Interviewer: The target is a SurA N-terminal domain-containing protein from unclassified Pelagibacteraceae, with this sequence: MKIIKIIFSFILISITQVSTQEFRPLVTINNRIITNYDLLLEIKTLEFLNDVKINDKQQPIILQQMINEKIKEIELKNYKLSVSDALIVKKLNLSLQKKNKLITKDIKDNIKNKIILQDKWNKLINLKYSQQLYVNTDEINQMIKSKNLKEKDREKIISIEKNKKLNIYSKTFFNQIKVKYLIKYL

The starting design is a 67-residue minibinder: MSKRERLKEEFREKLEDIKENGDDASEIAALKDVFEDMQDDINGDDDEDEEDVIAVYQEMMNELMSK

A model of the two together, with the target as the first chain:
């Protein structure tokens, strides 16, 4: 009975994108919820940002990304991190650059929330892994030599390497904390 | 009054408290906020209350979407 309900709920996620927008809770993460309306908004947001159409086969992947984002959102409540308004405006304007379609308020707000989430998460990773994120002179010198790069690009190379390390430790920390969260497909 | 009816009335009371300054564009967000507040109030030992609050949330959203 419960196994059948879980499988049926996963199938319904795919089916409800075709139907009349009947409201359906999809997933809980602890005491938080993702609904089919949240998924629809996310799909429309991604279609807007990437100028693509998203088919039904991509929806389970998008739902998993939303679950991961919700986990990060809940985890970040344990920390007092802030995002500057100027940064939000700058990144929002970059996301809207060269778009031919009018943006709706709900898509715009969703993009703002994604910008805030990503900035806070990166700040948290910088806070927790500051020593591991340091790119020392020897490391950069070895990269310039071994990859035949130009010395004049040193600061750009440092930035690229720091971003690579940031991505690695973001995944490391996420994998450590995700076990704390109870995910229930409805 | 049944358990489901008590939960639905509590849901409506919390919704009214949040909506004092809201407009129609914020009502979907307000319903979700009430759901999460009610879920935070549930003792972790009561799975039936969790399911009932989810069901009330679904009922309240379906009523909103039908109007």
């Amino acid at each position: 009975m419960k196994i059948i309900k879980i499988i049926f709920s996963f199938i319904l996620i795919s089916i409800t994108q075709v139907s009349t927008q009947e409201f359906r809770p999809l997933v809980t993460i602890n005491n938080r919820i993702i609904t089919n309306y949240d998924l629809l908004l996310e799909i429309k947001t991604l279609e807007f940002l990437n100028d693509v159409k998203i088919n039904d086969k991509q929806q389970p992947i998008i739902l998993q990304q939303m679950i991961n984002e919700k986990i990060k959102e809940i985890e970040l409540k344990n920390y007092k991190l802030s995002v500057s308004d100027a940064l939000i405006v700058k990144k929002l304007n970059l996301s809207l650059q060269k778009k031919n379609k009018l943006i709706t308020k709900d898509i715009k707000d969703n993009i703002k929330n994604k910008i805030i989430l990503q900035d806070k998460w990166n700040k948290l990773i910088n806070l927790k892994y500051s020593q591991q994120l340091y790119v020392n002179t020897d490391e950069i010198n070895q990269m310039i030599k071994s990859k035949n790069l130009k010395e004049k690009d040193r600061e750009k190379i440092i930035s690229i390497e720091k971003n690579k390390k940031l991505n690695i430790y973001s995944k490391t920390f996420f994998n450590q904390i995700k076990v704390k969260y109870l995910i229930k497909y409805l | 009054m049944s358990k489901r009816e008590r939960l639905k009335e509590e849901f409506r009371e919390k919704l009214e408290d949040i909506k004092e300054n809201g407009d129609d564009a914020s009502e979907i967000a307000a319903l979700k906020d009430v759901f999460e507040d009610m879920q935070d109030d549930i003792n972790g030992d009561d799975d039936e209350d969790e399911e009932d609050v989810i069901a009330v949330y679904q009922e309240m959203m379906n009523e909103l979407m039908s109007k």

Where do they meet?

Designer: The binder's second helix lies against target Asn31, Arg32 and Ile33 and reaches target Asp38. Its third helix covers a more hydrophobic surface, including target Phe23, Pro25, Tyr37 and Leu186. All structures and binding effects here are predicted by computation, not measured in a laboratory.

Interviewer: What does E50R/Q58E do in the third helix?

Designer: Predicted affinity is higher, and this mutant becomes the baseline. Binder position 50 trades a salt bridge with target Lys184 for a hydrogen bond to target Asn31. Binder Glu58 still touches target Pro25 but lacks glutamine's packing and backbone hydrogen bond with target Phe23. Binder Lys32 also loses contact with target Ile33 and moves away from the like-charged target Lys70. The new bond and reduced repulsion may outweigh the losses, though neither substitution can take the credit alone.

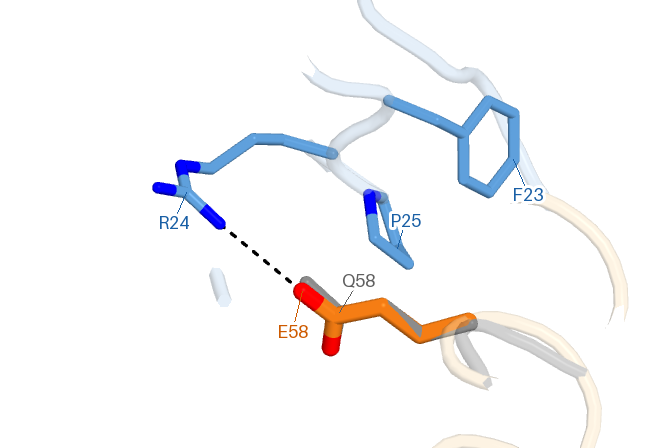
Q58E beside target Phe23, Arg24 and Pro25, with the old binder laid onto the new pose, the old side chain gray, the new one orange and target residues blue. Throughout, dashed lines are the polar contacts of just the one model drawn; the text goes by what most predictions agree on, which may be fewer bonds.

Interviewer: How about R50Y/Y57I?

Designer: It comes out far behind in the prediction, with no reliable binding position. In the baseline, binder Arg50 bonds to target Asn31, and binder Tyr57 rests against target Phe23 and Ile33. Isoleucine is hydrophobic too, but may be too short to span that patch.

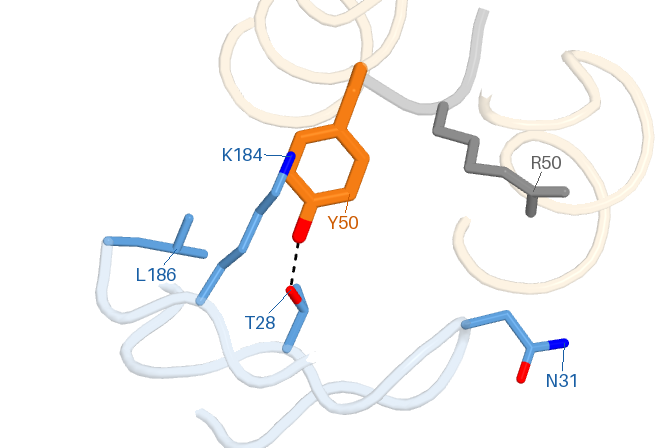
R50Y with target Thr28, Asn31, Lys184 and Leu186.

Interviewer: And F35L/E36R, in the second helix?

Designer: That is predicted to be strongly deleterious, and the binder's placement becomes uncertain. Binder Phe35 normally covers target Ile33, while binder Glu36 forms a salt bridge with target Arg32. Reversing that charge probably turns attraction into repulsion, and leucine offers less surface than the ring.

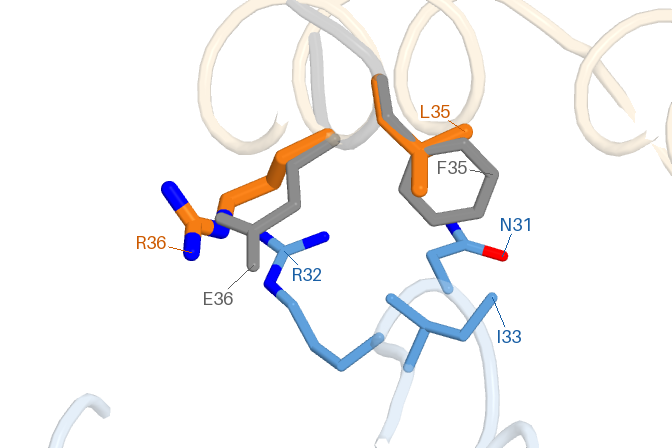
F35L/E36R laid onto the baseline pose, near target Asn31, Arg32 and Ile33.

Interviewer: What happens with K32W/F35E?

Designer: Predicted affinity is much lower, and no convincing complex emerges. Tryptophan cannot replace the salt bridge from binder Lys32 to target Asp38. Glutamate at binder position 35 would put a charge against the hydrophobic target Ile33. Either could account for the loss.

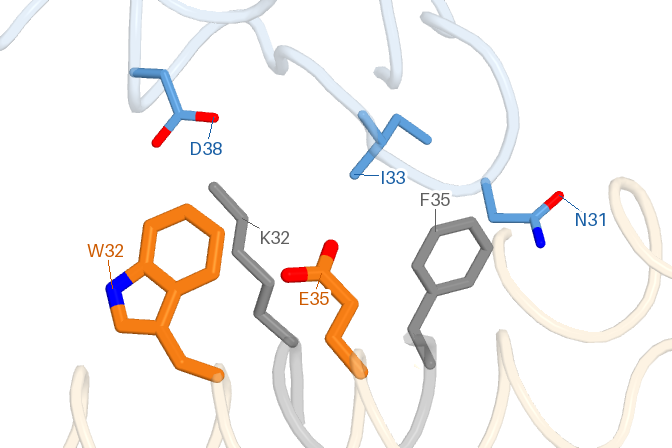
K32W/F35E laid onto the baseline pose, near target Asn31, Ile33 and Asp38.

Interviewer: Where does E58D/K67L land?

Designer: Far behind in the prediction, without a dependable pose. Binder Glu58 touches target Pro25, and aspartate, one carbon shorter, may not reach it. Binder Lys67, at the chain's end, has no steady target contact, though its substitution cannot be ruled out as a cause.

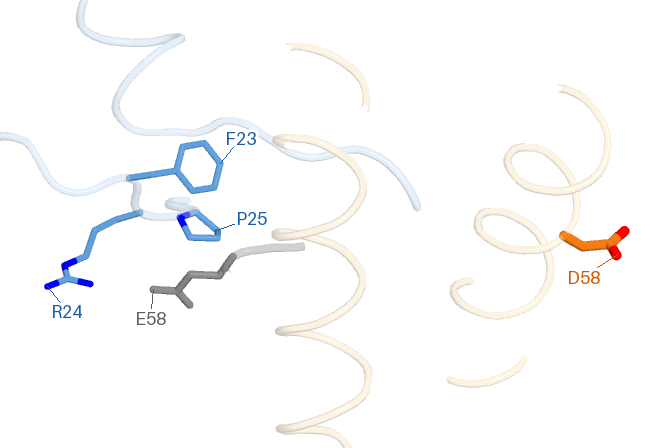
E58D laid onto the baseline pose, beside target Phe23, Arg24 and Pro25.

Interviewer: What about I54Y/M65R?

Designer: It is predicted to be highly deleterious, leaving the docking unresolved. Binder Ile54 fits against target Pro25 and Leu186, and binder Met65 against target Tyr37. Tyrosine may crowd the first spot, while arginine brings a charge to a contact previously made by a nonpolar chain.

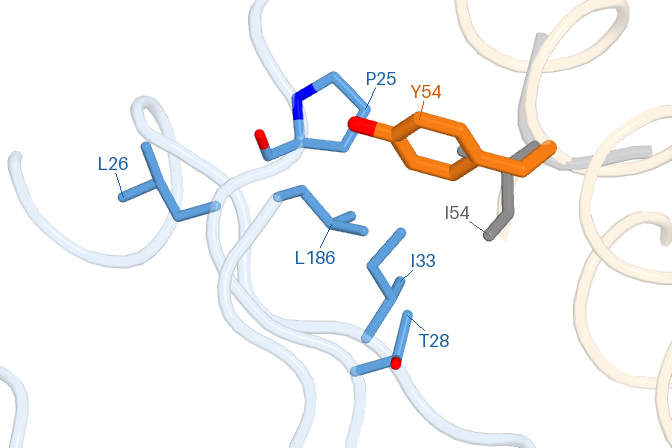
I54Y laid onto the baseline pose, among target Pro25, Leu26, Thr28, Ile33 and Leu186.

Interviewer: How does F35W/E36Q fare?

Designer: Its predicted affinity is far lower, and the binder has no clear placement. Tryptophan keeps binder position 35 aromatic but may be too bulky beside target Ile33. Glutamine keeps the shape of binder Glu36 but lacks the charge that pairs with target Arg32.

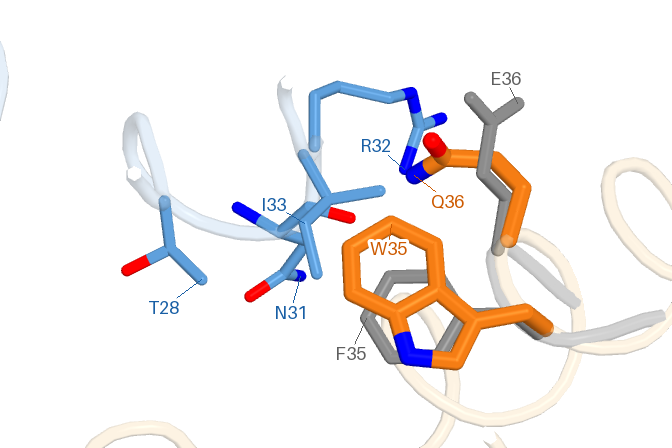
F35W/E36Q laid onto the baseline pose, near target Thr28, Asn31, Arg32 and Ile33.

Interviewer: And E36Q/D40E?

Designer: This mutant also falls far behind in the prediction. Binder Gln36 only grazes target Asn31 and Arg32. Binder Glu40 touches target Asn31 but loses aspartate's hydrogen bond to it and the salt bridge to target Arg32. Binder Arg50 loses its bond to target Asn31 too. Since position 40 stays acidic, this suggests that side-chain length matters as well as charge.

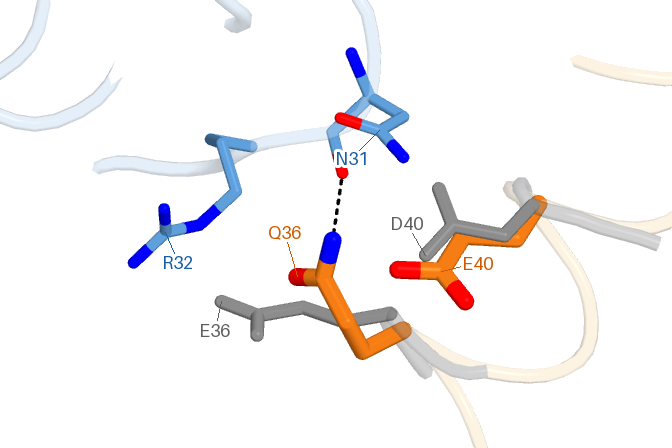
E36Q/D40E with target Asn31 and Arg32.

Interviewer: What does M61Y/K67S do?

Designer: It lowers predicted affinity sharply, and no trustworthy pose remains. Binder Met61 lies against target Phe23, where a flexible chain may fit the ring better than a rigid tyrosine. Binder Lys67 has no steady contact to lose, but its effect is not separated here.

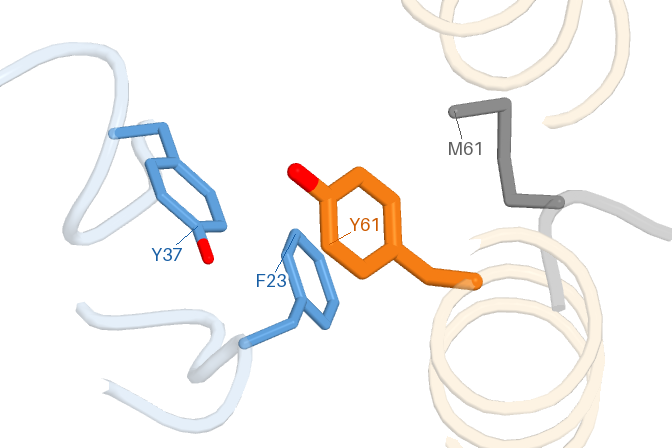
M61Y with target Phe23 and Tyr37.

Interviewer: What about Y57I/L64Y?

Designer: The pair is predicted to be strongly deleterious, with the binding position again uncertain. Binder Leu64 makes no lasting target contact. Both mutants containing Y57I fare similarly, which points toward the binder's ring against target Phe23 and Ile33, although neither isolates it.

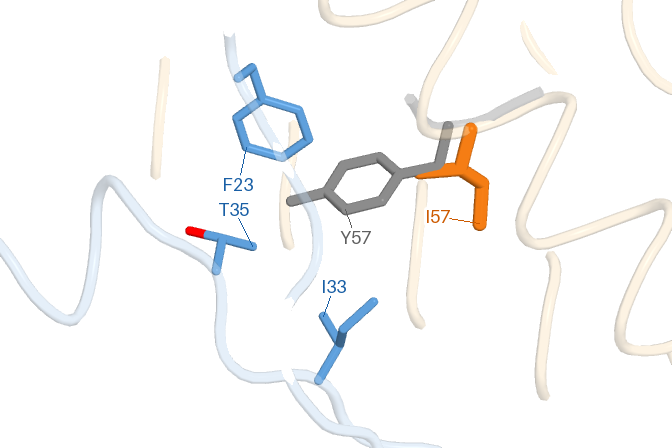
Y57I laid onto the baseline pose, beside target Phe23, Ile33 and Thr35.

Interviewer: How does Q39E/I54L compare?

Designer: Predicted affinity is lower. Binder Glu39 still touches target Asn31, and binder Leu54 still meets target Pro25 and Leu186. Elsewhere, binder Asn62 loses a hydrogen bond to the backbone of target Phe23. Binder Lys32 and Glu36 gain contact with target Ile33, but that lysine also nears the positive target Lys70. These indirect changes may explain the net loss.

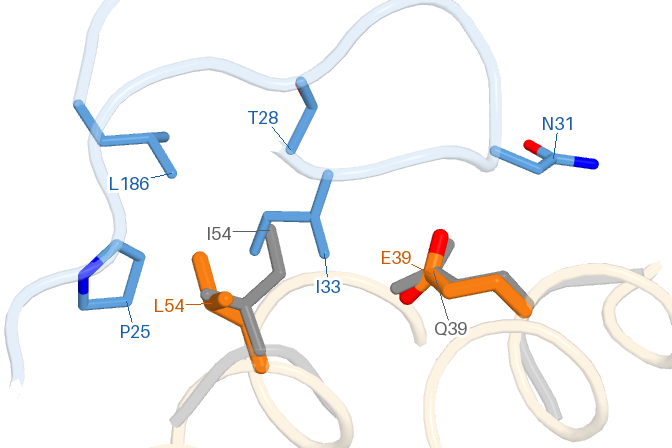
Q39E/I54L with target Pro25, Thr28, Asn31, Ile33 and Leu186.

Interviewer: And K32R/Q39M?

Designer: It comes out ahead in the prediction and becomes the baseline, retaining E50R/Q58E. The pose shifts. Binder Arg32 keeps the salt bridge to target Asp38 and adds a hydrogen bond to the backbone of target Ile33, despite lying near target Lys70. Arginine's broad charged group plausibly serves both partners. Binder Met39 keeps contact with target Asn31 and adds a hydrogen bond through its own backbone, which may reflect the shifted pose.

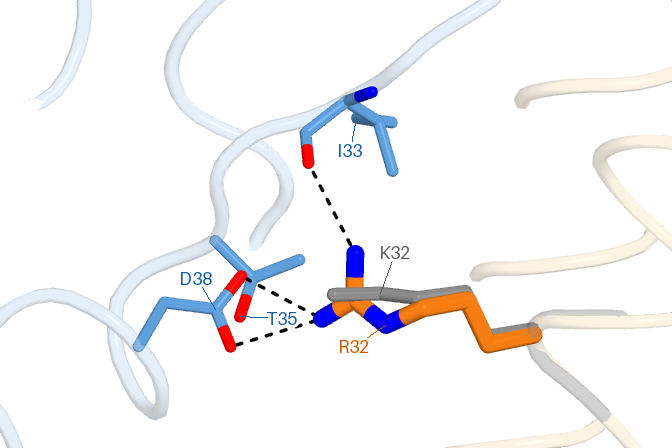
K32R beside target Ile33, Thr35 and Asp38, with the old binder laid onto the new pose.

Interviewer: What happens with M39H/Y57G?

Designer: Predicted affinity drops steeply, and the complex is no longer well defined. Glycine removes the binder side chain that meets target Phe23 and Ile33, and it tends to destabilize helices. Histidine may also fit against target Asn31 less readily than the flexible binder Met39.

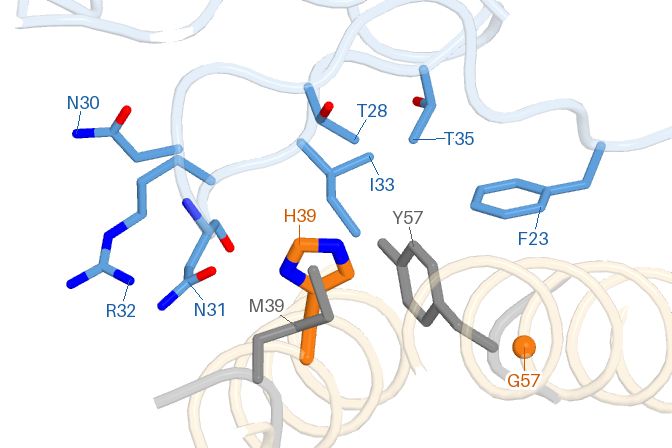
M39H/Y57G with target Phe23, Asn31, Ile33 and nearby residues.

Interviewer: What about E9Y/E63V?

Designer: It is predicted to be neutral, so the baseline stays. Binder positions 9, in the first helix, and 63, in the third, make no steady target contact before or after. Binder Ile54 picks up contact with target Leu186, without an evident benefit.

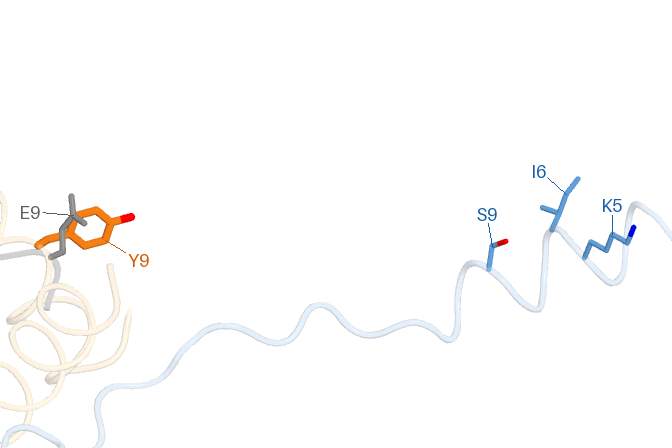
E9Y with target Lys5, Ile6 and Ser9.

Interviewer: And E13D/E59D?

Designer: Predicted affinity is essentially unchanged, and neither substitution is kept. Both shorten an acidic binder side chain while preserving its charge, in the first and third helices respectively. Neither position engages the target consistently, so reach probably matters little there.

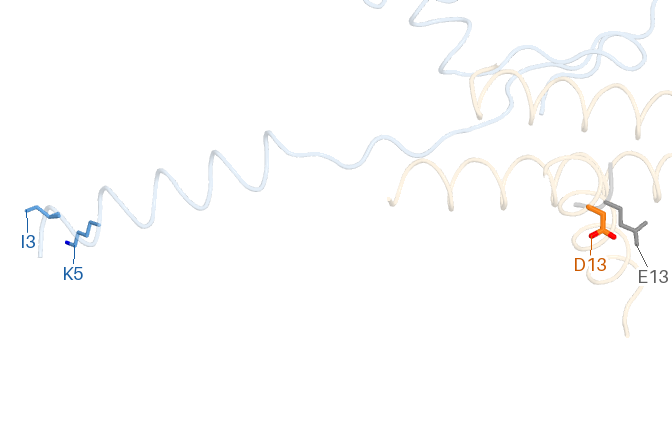
E13D with target Ile3 and Lys5.

Interviewer: What does V56I/M65L do?

Designer: It is predicted to be beneficial, and both substitutions join the baseline. Binder Leu65 keeps methionine's contact with target Tyr37 and also reaches target Phe23, so its branched end may suit the two rings. Binder position 56 has no steady target contact as valine or isoleucine, though it could contribute through the binder's own fold.

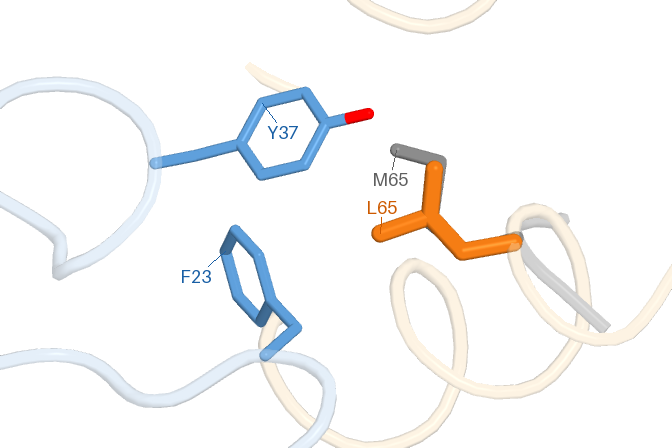
M65L with target Phe23 and Tyr37.

Interviewer: Which design is best overall?

Designer: The one carrying K32R/Q39M/E50R/V56I/Q58E/M65L, which comes out far ahead of the start in the prediction and has a confidently modelled interface: MSKRERLKEEFREKLEDIKENGDDASEIAALRDVFEDMMDDINGDDDEDREDVIAIYEEMMNELLSK

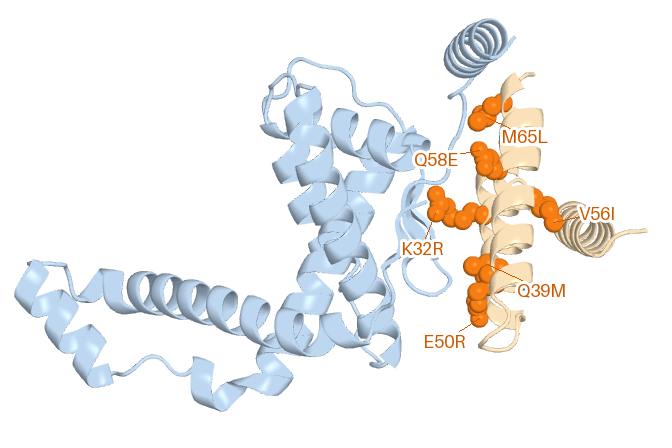
The whole final complex, with the target pale blue, the binder pale orange and side chains that differ from the start as orange spheres.

Interviewer: So what does this target want from a binder?

Designer: On the second helix, the predictions favor matched charges around a hydrophobic contact. Binder Arg32 pairs with target Asp38, binder Glu36 and Asp40 pair with target Arg32, and binder Phe35 covers target Ile33. Target Asn31 takes hydrogen bonds from binder Asp40, the backbone of binder Met39 and, from the third helix, binder Arg50.

Along that third helix, they favor closely fitted packing. That means binder Ile54 against target Pro25 and Leu186, binder Glu58 reaching target Pro25, and an aromatic binder Tyr57 across target Phe23 and Ile33. The nonpolar binder Met61 and Leu65 also meet target Phe23, whose backbone bonds to binder Asn62, and the leucine extends to target Tyr37.

Because the substitutions come in pairs, individual preferences remain inferences. Still, the predictions argue against removing or reversing the binder's paired charges, changing the length of its acids at 40 and 58, replacing its rings at 35 and 57, or putting bulkier or charged side chains at 54, 61 and 65.